Mutating a minibinder against an S-type pyocin domain-containing protein

The site on this bacterial S-type pyocin domain-containing protein mixes aromatic side chains with acidic and basic groups, spread mainly over helices and loops. A binder has to cover the nonpolar surfaces while accommodating the charges beside them. Every statement about binding here rests on computed structures and outcomes, not on experiment.

Target sequence: MLSSPYGETNAKGKYSGRDYNSDKAGGPIQDLDWKTATIDREGVDKVKLHTGRFGESAENVVMIDRLEKILKGELQPTDTDKRFYTHEIRELERYRAVGVLDGVSPDDDGVTWNNTHTATLEDYKLSSDRSLLYTPEALKAGDE

Starting binder, 70 residues: NRKELFKRLKEDEELAKKFVKENKKDLRKLADTMDTGMSLKEQAEYLKSMGFSDEETSVLMKLFVYAYPD

Co-folded model of the target and the binder:
Amino acid sequence: MLSSPYGETNAKGKYSGRDYNSDKAGGPIQDLDWKTATIDREGVDKVKLHTGRFGESAENVVMIDRLEKILKGELQPTDTDKRFYTHEIRELERYRAVGVLDGVSPDDDGVTWNNTHTATLEDYKLSSDRSLLYTPEALKAGDE
Amino acid sequence: NRKELFKRLKEDEELAKKFVKENKKDLRKLADTMDTGMSLKEQAEYLKSMGFSDEETSVLMKLFVYAYPD
Repeated sequence: MLSSPYGETNAKGKYSGRDYNSDKAGGPIQDLDWKTATIDREGVDKVKLHTGRFGESAENVVMIDRLEKILKGELQPTDTDKRFYTHEIRELERYRAVGVLDGVSPDDDGVTWNNTHTATLEDYKLSSDRSLLYTPEALKAGDE
Repeated sequence: NRKELFKRLKEDEELAKKFVKENKKDLRKLADTMDTGMSLKEQAEYLKSMGFSDEETSVLMKLFVYAYPD
């Protein structure tokens, strides 16, 4: 366990490879499955709530537009859509569990994000490869 | 000047988000100079080695969270 000015970490994500603090991640690692996701209005609204706390990003705009089309039956969900959807909702749950109010961005140098994001990746046994959460089109939009 | 800008970015969250949106490429380019396996501690030490103060480093690490969504 190492102490630092930007937050203490006490664990390394088995799948993500990221250092994090498991005591400040919003609860223990779960064994969750993104493949069983059902994309619905309530969940998409949660995705919007959580992504919106970080400000607008081109990647998230693309992914949210995809989720809206999926709700309308205009697009079939892919594995990437399901991983993005479940990741954002689970990370929101972890934010709430550590006491962050909805829509608030903690002023803690990214510590809350790092701990909750890492634990969320571990919940679903995902690496930190962004292509697991974002379609190529979303990533290209972010590069613009 | 940089010191005054970073103080404002620290104190005003909406300004920080706007700054990230307007400077996304430069911020991502800086973030990309760091090893993807770096912990937050390692990232902070790297930024300080580049000449950023403790306060500037803290602000930059917040800005990176906004610049690289997930």

Each variant is compared with the parent, the best design so far. Mutated positions belong to the binder, and the residues they contact belong to the target.

1. D to A at position 70 changes the binder's C-terminal residue. D70 lies against W113 and H117, hydrogen-bonds to both, bonds to Y134 through its backbone, and sits near the like charge of E91. The predicted effect is neutral. A70 makes a backbone hydrogen bond to H117 and rests on Y134, while binder K41 loses contact with S4. Relief of repulsion may offset the lost contacts.

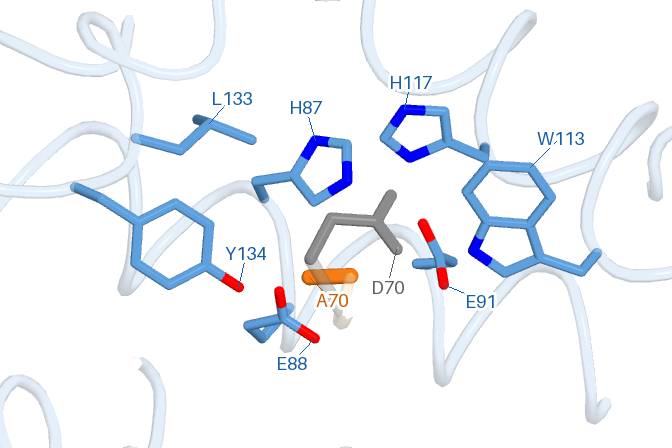
D to A at position 70 near target E91, W113, H117 and Y134, with the old side chain gray, the new one orange and target residues blue. Throughout, dashed lines are the polar contacts of just the one model drawn; some don't hold up in repeat predictions, and the text doesn't count them.

2. D to E at position 54 lengthens a helix 4 side chain that only grazes Y6. The modelled interaction is essentially unchanged. E54 brushes P5 and Y6, probably too lightly to matter.

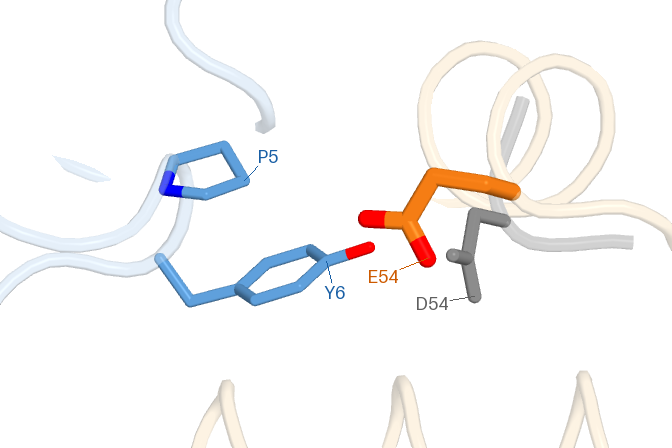
D to E at position 54, with target P5 and Y6.

3. M to T at position 61 replaces a helix 4 residue that lies against Y6. The variant underperforms in silico. It has no reliable placement on the target, but a short, branched threonine plausibly cannot cover the ring as flexible methionine does.

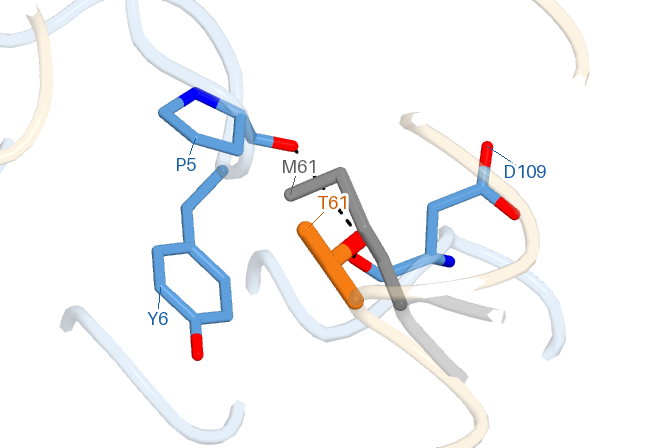
M to T at position 61, with target P5, Y6 and D109.

4. K to D at position 17 reverses a charge in helix 2, where K17 hydrogen-bonds to the R53 backbone and lies across F54 and G55. The mutation is predicted to diminish binding sharply, leaving the arrangement of the complex uncertain. Aspartate lacks lysine's long nonpolar stem and may be repelled by nearby target E56.

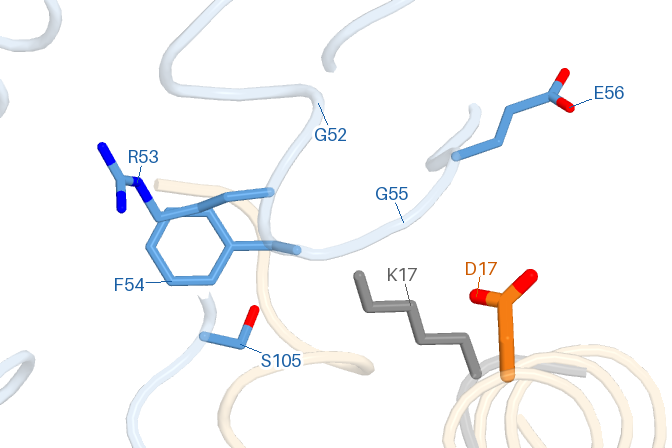
K to D at position 17, overlaid on the parent's pose, with target R53, F54, G55 and E56.

5. S to L at position 58 accompanies Y to V at position 66, both in helix 4. S58 hydrogen-bonds to D109, and Y66 contacts F54 and S105. The modelled interaction gets much weaker, and no dependable binding mode emerges. Losing either the serine hydroxyl or the aromatic ring could be responsible.

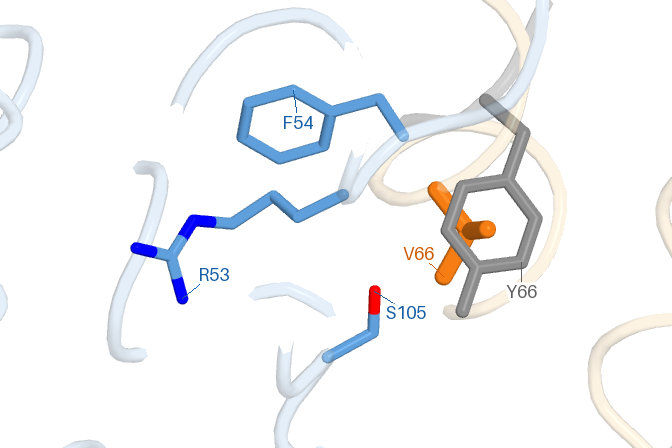
Y to V at position 66, overlaid on the parent's pose, with target R53, F54 and S105.

6. P to W at position 69 alters the C-terminal loop, where P69 sits against S57 and E59 and makes a backbone hydrogen bond to Y134. The predicted effect is strongly negative. The new contacts are uncertain, but tryptophan may be too bulky here, and it removes proline's restraint on the backbone.

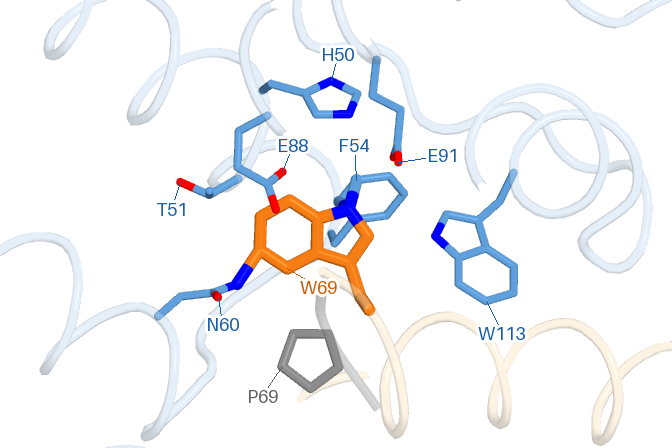
P to W at position 69, with target F54, N60, E91 and W113.

7. K to G at position 24 removes a helix 2 side chain that hydrogen-bonds to the G142 backbone. This variant underperforms by a wide margin in silico and is not placed with any certainty. Glycine cannot supply that bond and may also destabilize the helix.

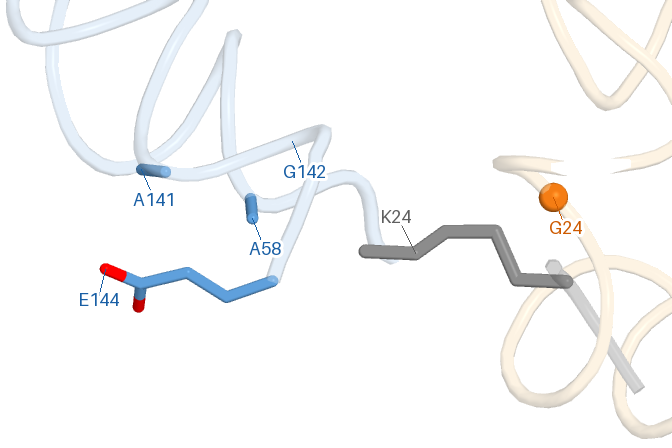
K to G at position 24, with target A141, G142 and E144.

8. K to H at position 24 is paired with M to H at position 61, replacing the residues that meet G142 and Y6, respectively. Predicted binding falls steeply, with no clear docking arrangement. Histidine is shorter than lysine and more polar than methionine, so either mutation may contribute.

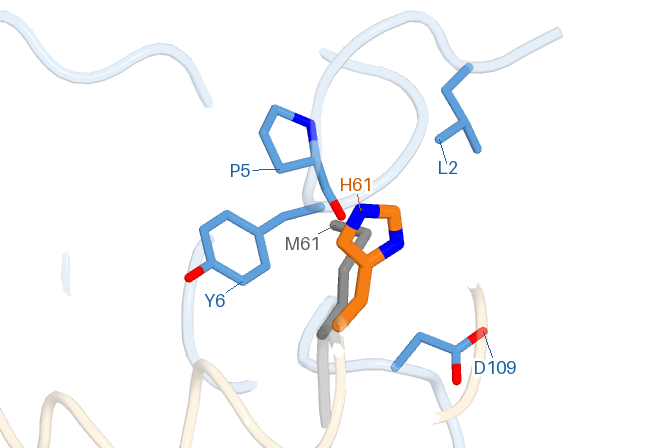
M to H at position 61, with target P5, Y6 and D109.

9. K to E at position 17 comes with A to D at position 44. K17 contacts R53, F54 and G55, while A44 in helix 3 sits against Y6. The modelled interaction gets far weaker, and the binder's position is unresolved. Each mutation puts a carboxylate beside an aromatic ring, a likely cost, though their effects cannot be separated.

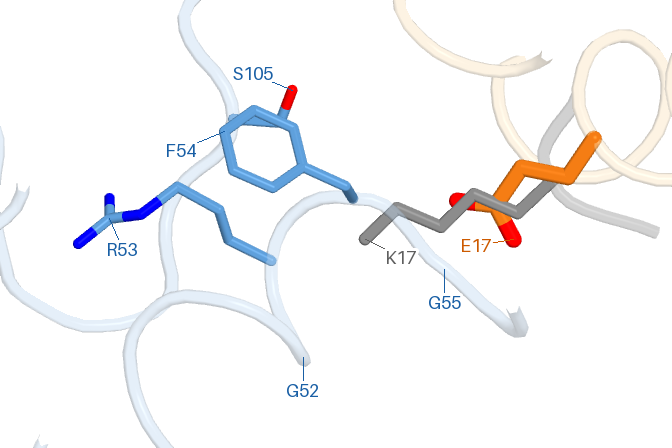
K to E at position 17, with target R53, F54 and G55.

10. R to L at position 28 removes a charge from helix 2. R28 forms a salt bridge with E59 and a hydrogen bond to the G142 backbone, but lies near the positive R130. The predicted effect is negative, with no trustworthy model of the contacts. The two polar bonds apparently outweigh any repulsion from R130.

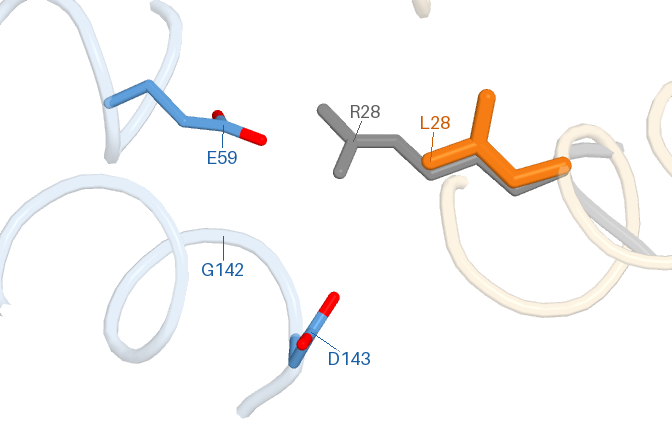
R to L at position 28, with target E59, G142 and D143.

11. L to S at position 40 is combined with D to V at position 70. L40 in helix 3 rests on V111 and N114, and D70 contacts W113, H117 and Y134. The pair underperforms in silico and gives no well-defined complex. Serine gives up nonpolar surface and valine gives up side-chain hydrogen bonds, so this variant alone cannot identify the cause.

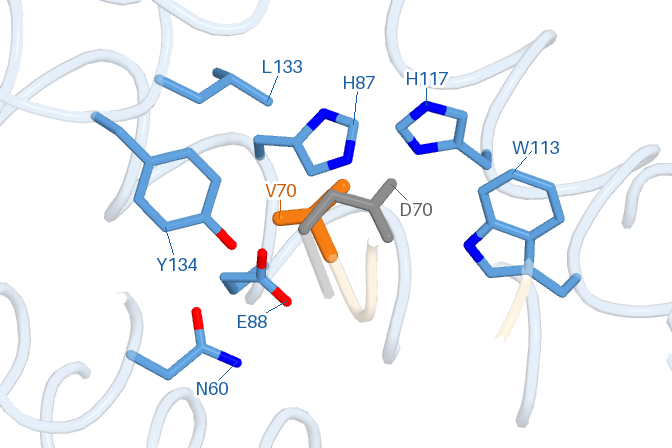
D to V at position 70, with target W113, H117, L133 and Y134.

12. D to V at position 70 now appears alone, replacing the aspartate that bonds to W113 and H117 near E91. The variant outperforms the parent in silico and succeeds it. V70 nestles against H117, L133 and Y134, although binder K41 loses its S4 contact. Since alanine made no difference, the gain probably needs some side-chain bulk as well as removal of the charge. The result also implicates the position 40 serine in variant 11.

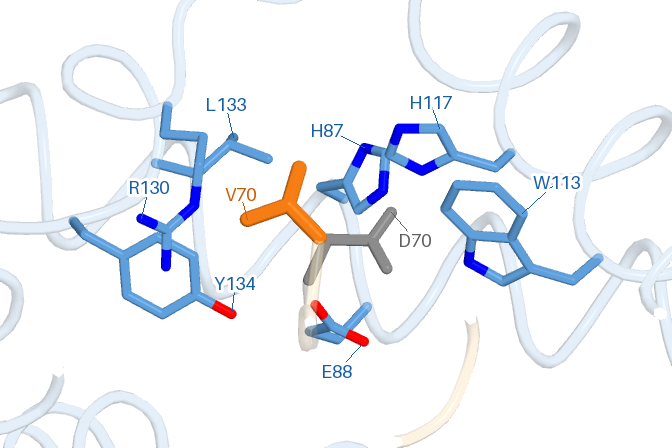
D to V at position 70, with target W113, H117, L133 and Y134.

13. V to R at position 70 replaces the valine lying against H117, L133 and Y134. The mutation is predicted to diminish binding. Its placement is doubtful, but a long cation may fit poorly on this partly nonpolar patch near target R130.

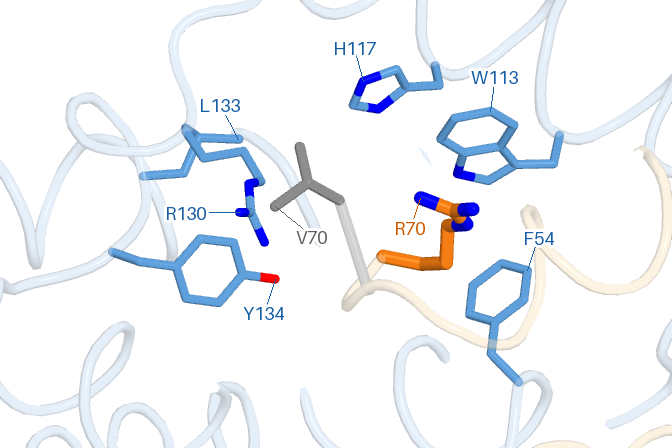
V to R at position 70, with target H117, R130, L133 and Y134.

14. K to F at position 17 accompanies K to E at position 18, both in helix 2. In this parent, K17 hydrogen-bonds to the R53 backbone and K18 has no persistent target contact. Together they are predicted to boost binding greatly, and both are carried forward. F17 lies on F54 and G55, E18 makes no lasting contact, and binder K21 loses its salt bridge to E56. Nonpolar coverage of F54 is a plausible explanation, consistent with the losses in variants with an acid at 17, but neither mutation is tested alone.

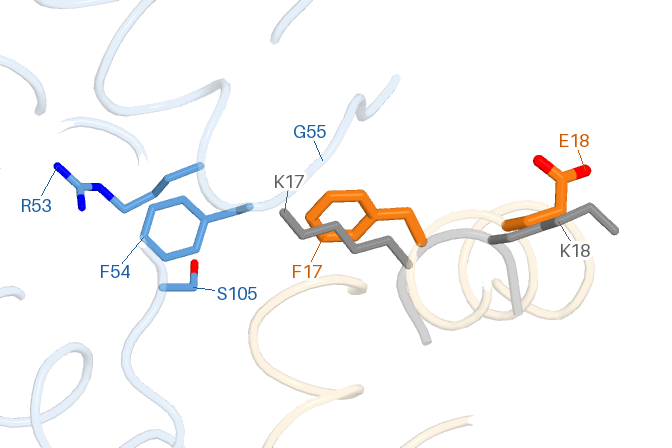
K to F at position 17 and K to E at position 18, with target R53, F54, G55 and S105.

15. N to S at position 1 changes the N-terminal residue, which makes no stable contact with the target. The variant matches the parent in silico and is not kept. S1 likewise stays clear of the interface, which probably explains the tie.

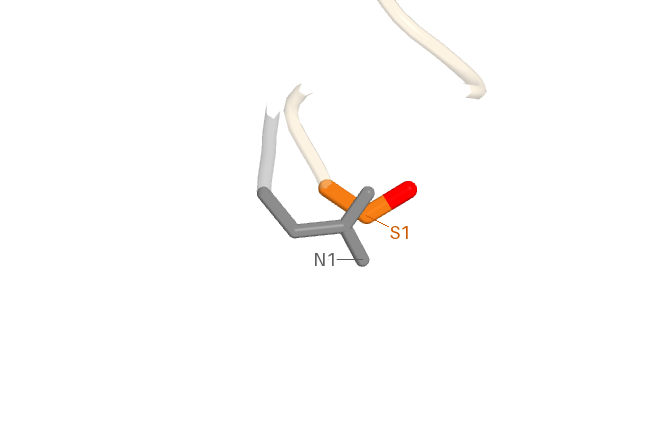
N to S at position 1, with no target residue close enough to draw.

16. Y to L at position 66 is paired with V to I at position 70. Y66 contacts F54 and S105, while V70 in this parent rests on W113 and H117. The modelled interaction gets weaker. L66 keeps F54 but loses S105, and I70 touches H87, H117, L133 and Y134, with a backbone hydrogen bond to Y134. Both variants lacking Y66 fare worse, hinting that the tyrosine matters, though each carries a second mutation.

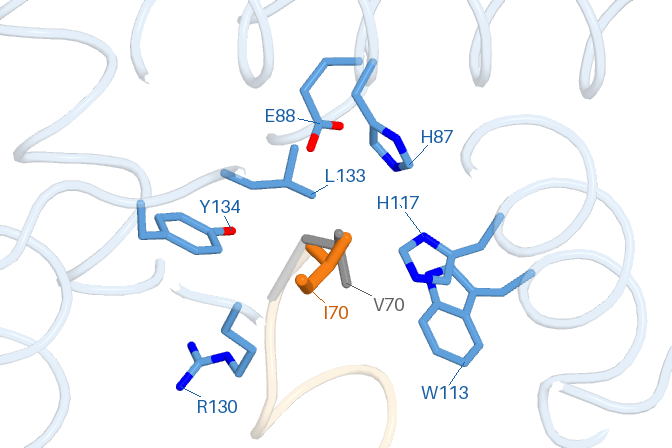
V to I at position 70, with target H87, H117, L133 and Y134.

17. V to Q at position 70 substitutes a neutral amide for the valine against W113 and H117. The predicted effect is positive, and the variant becomes the parent. Q70 rests only on W113, so the contacts do not explain the gain. Like valine, glutamine offers moderate bulk without a side-chain charge.

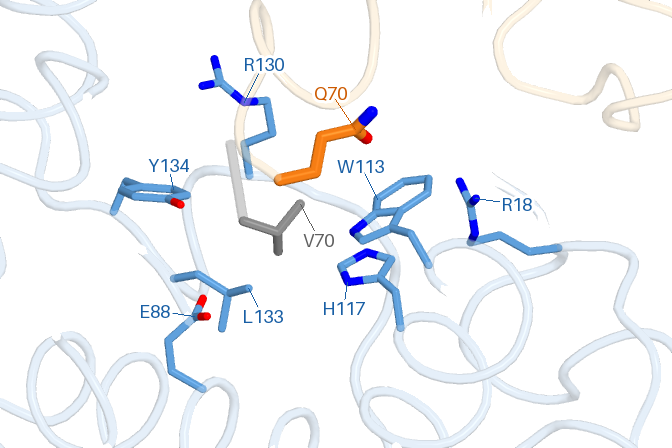
V to Q at position 70, with target W113, H117, R130 and Y134.

Variant 17 is the best design overall. It carries F17, E18 and Q70, has a confidently modelled interface, and far outperforms the starting binder in silico.

Final binder: NRKELFKRLKEDEELAFEFVKENKKDLRKLADTMDTGMSLKEQAEYLKSMGFSDEETSVLMKLFVYAYPQ

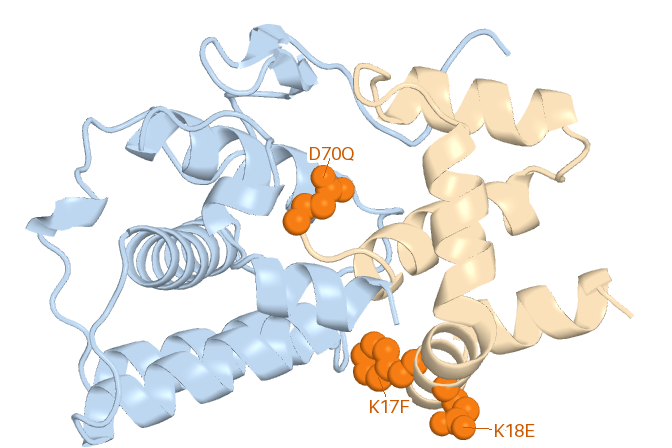
The final complex, with the target pale blue, the binder pale orange and side chains that differ from the start as orange spheres.

The predictions favor a binder that covers the target's aromatic residues. Binder F17, V65 and Y66 gather around F54, with V65 also meeting W113. Binder L40, A44 and M61 cover Y6, and L40 extends to V111 and N114. The best-supported choices here are long, nonpolar side chains at 40 and 61. Aromatic rings at 17 and 66 and a small residue at 44 also appear favorable, although that evidence comes from paired mutations, and F17 is tested only alongside E18.

Around these patches, the models favor basic side chains that reach polar partners: binder K24 to the G142 backbone, and R28 to E59 and G142. The final model also has binder S58 bonding to D109 and K10 pairing with D107, neither tested by a single mutation. The tail does best with proline at 69 and a medium-sized, uncharged residue at 70, glutamine ahead of valine, while positions 1 and 54 tolerate conservative changes. The predictions argue against an acid at 17, glycine at 24, loss of the arginine at 28, small polar residues at 40 or 61, tryptophan at 69, and a charged side chain at 70.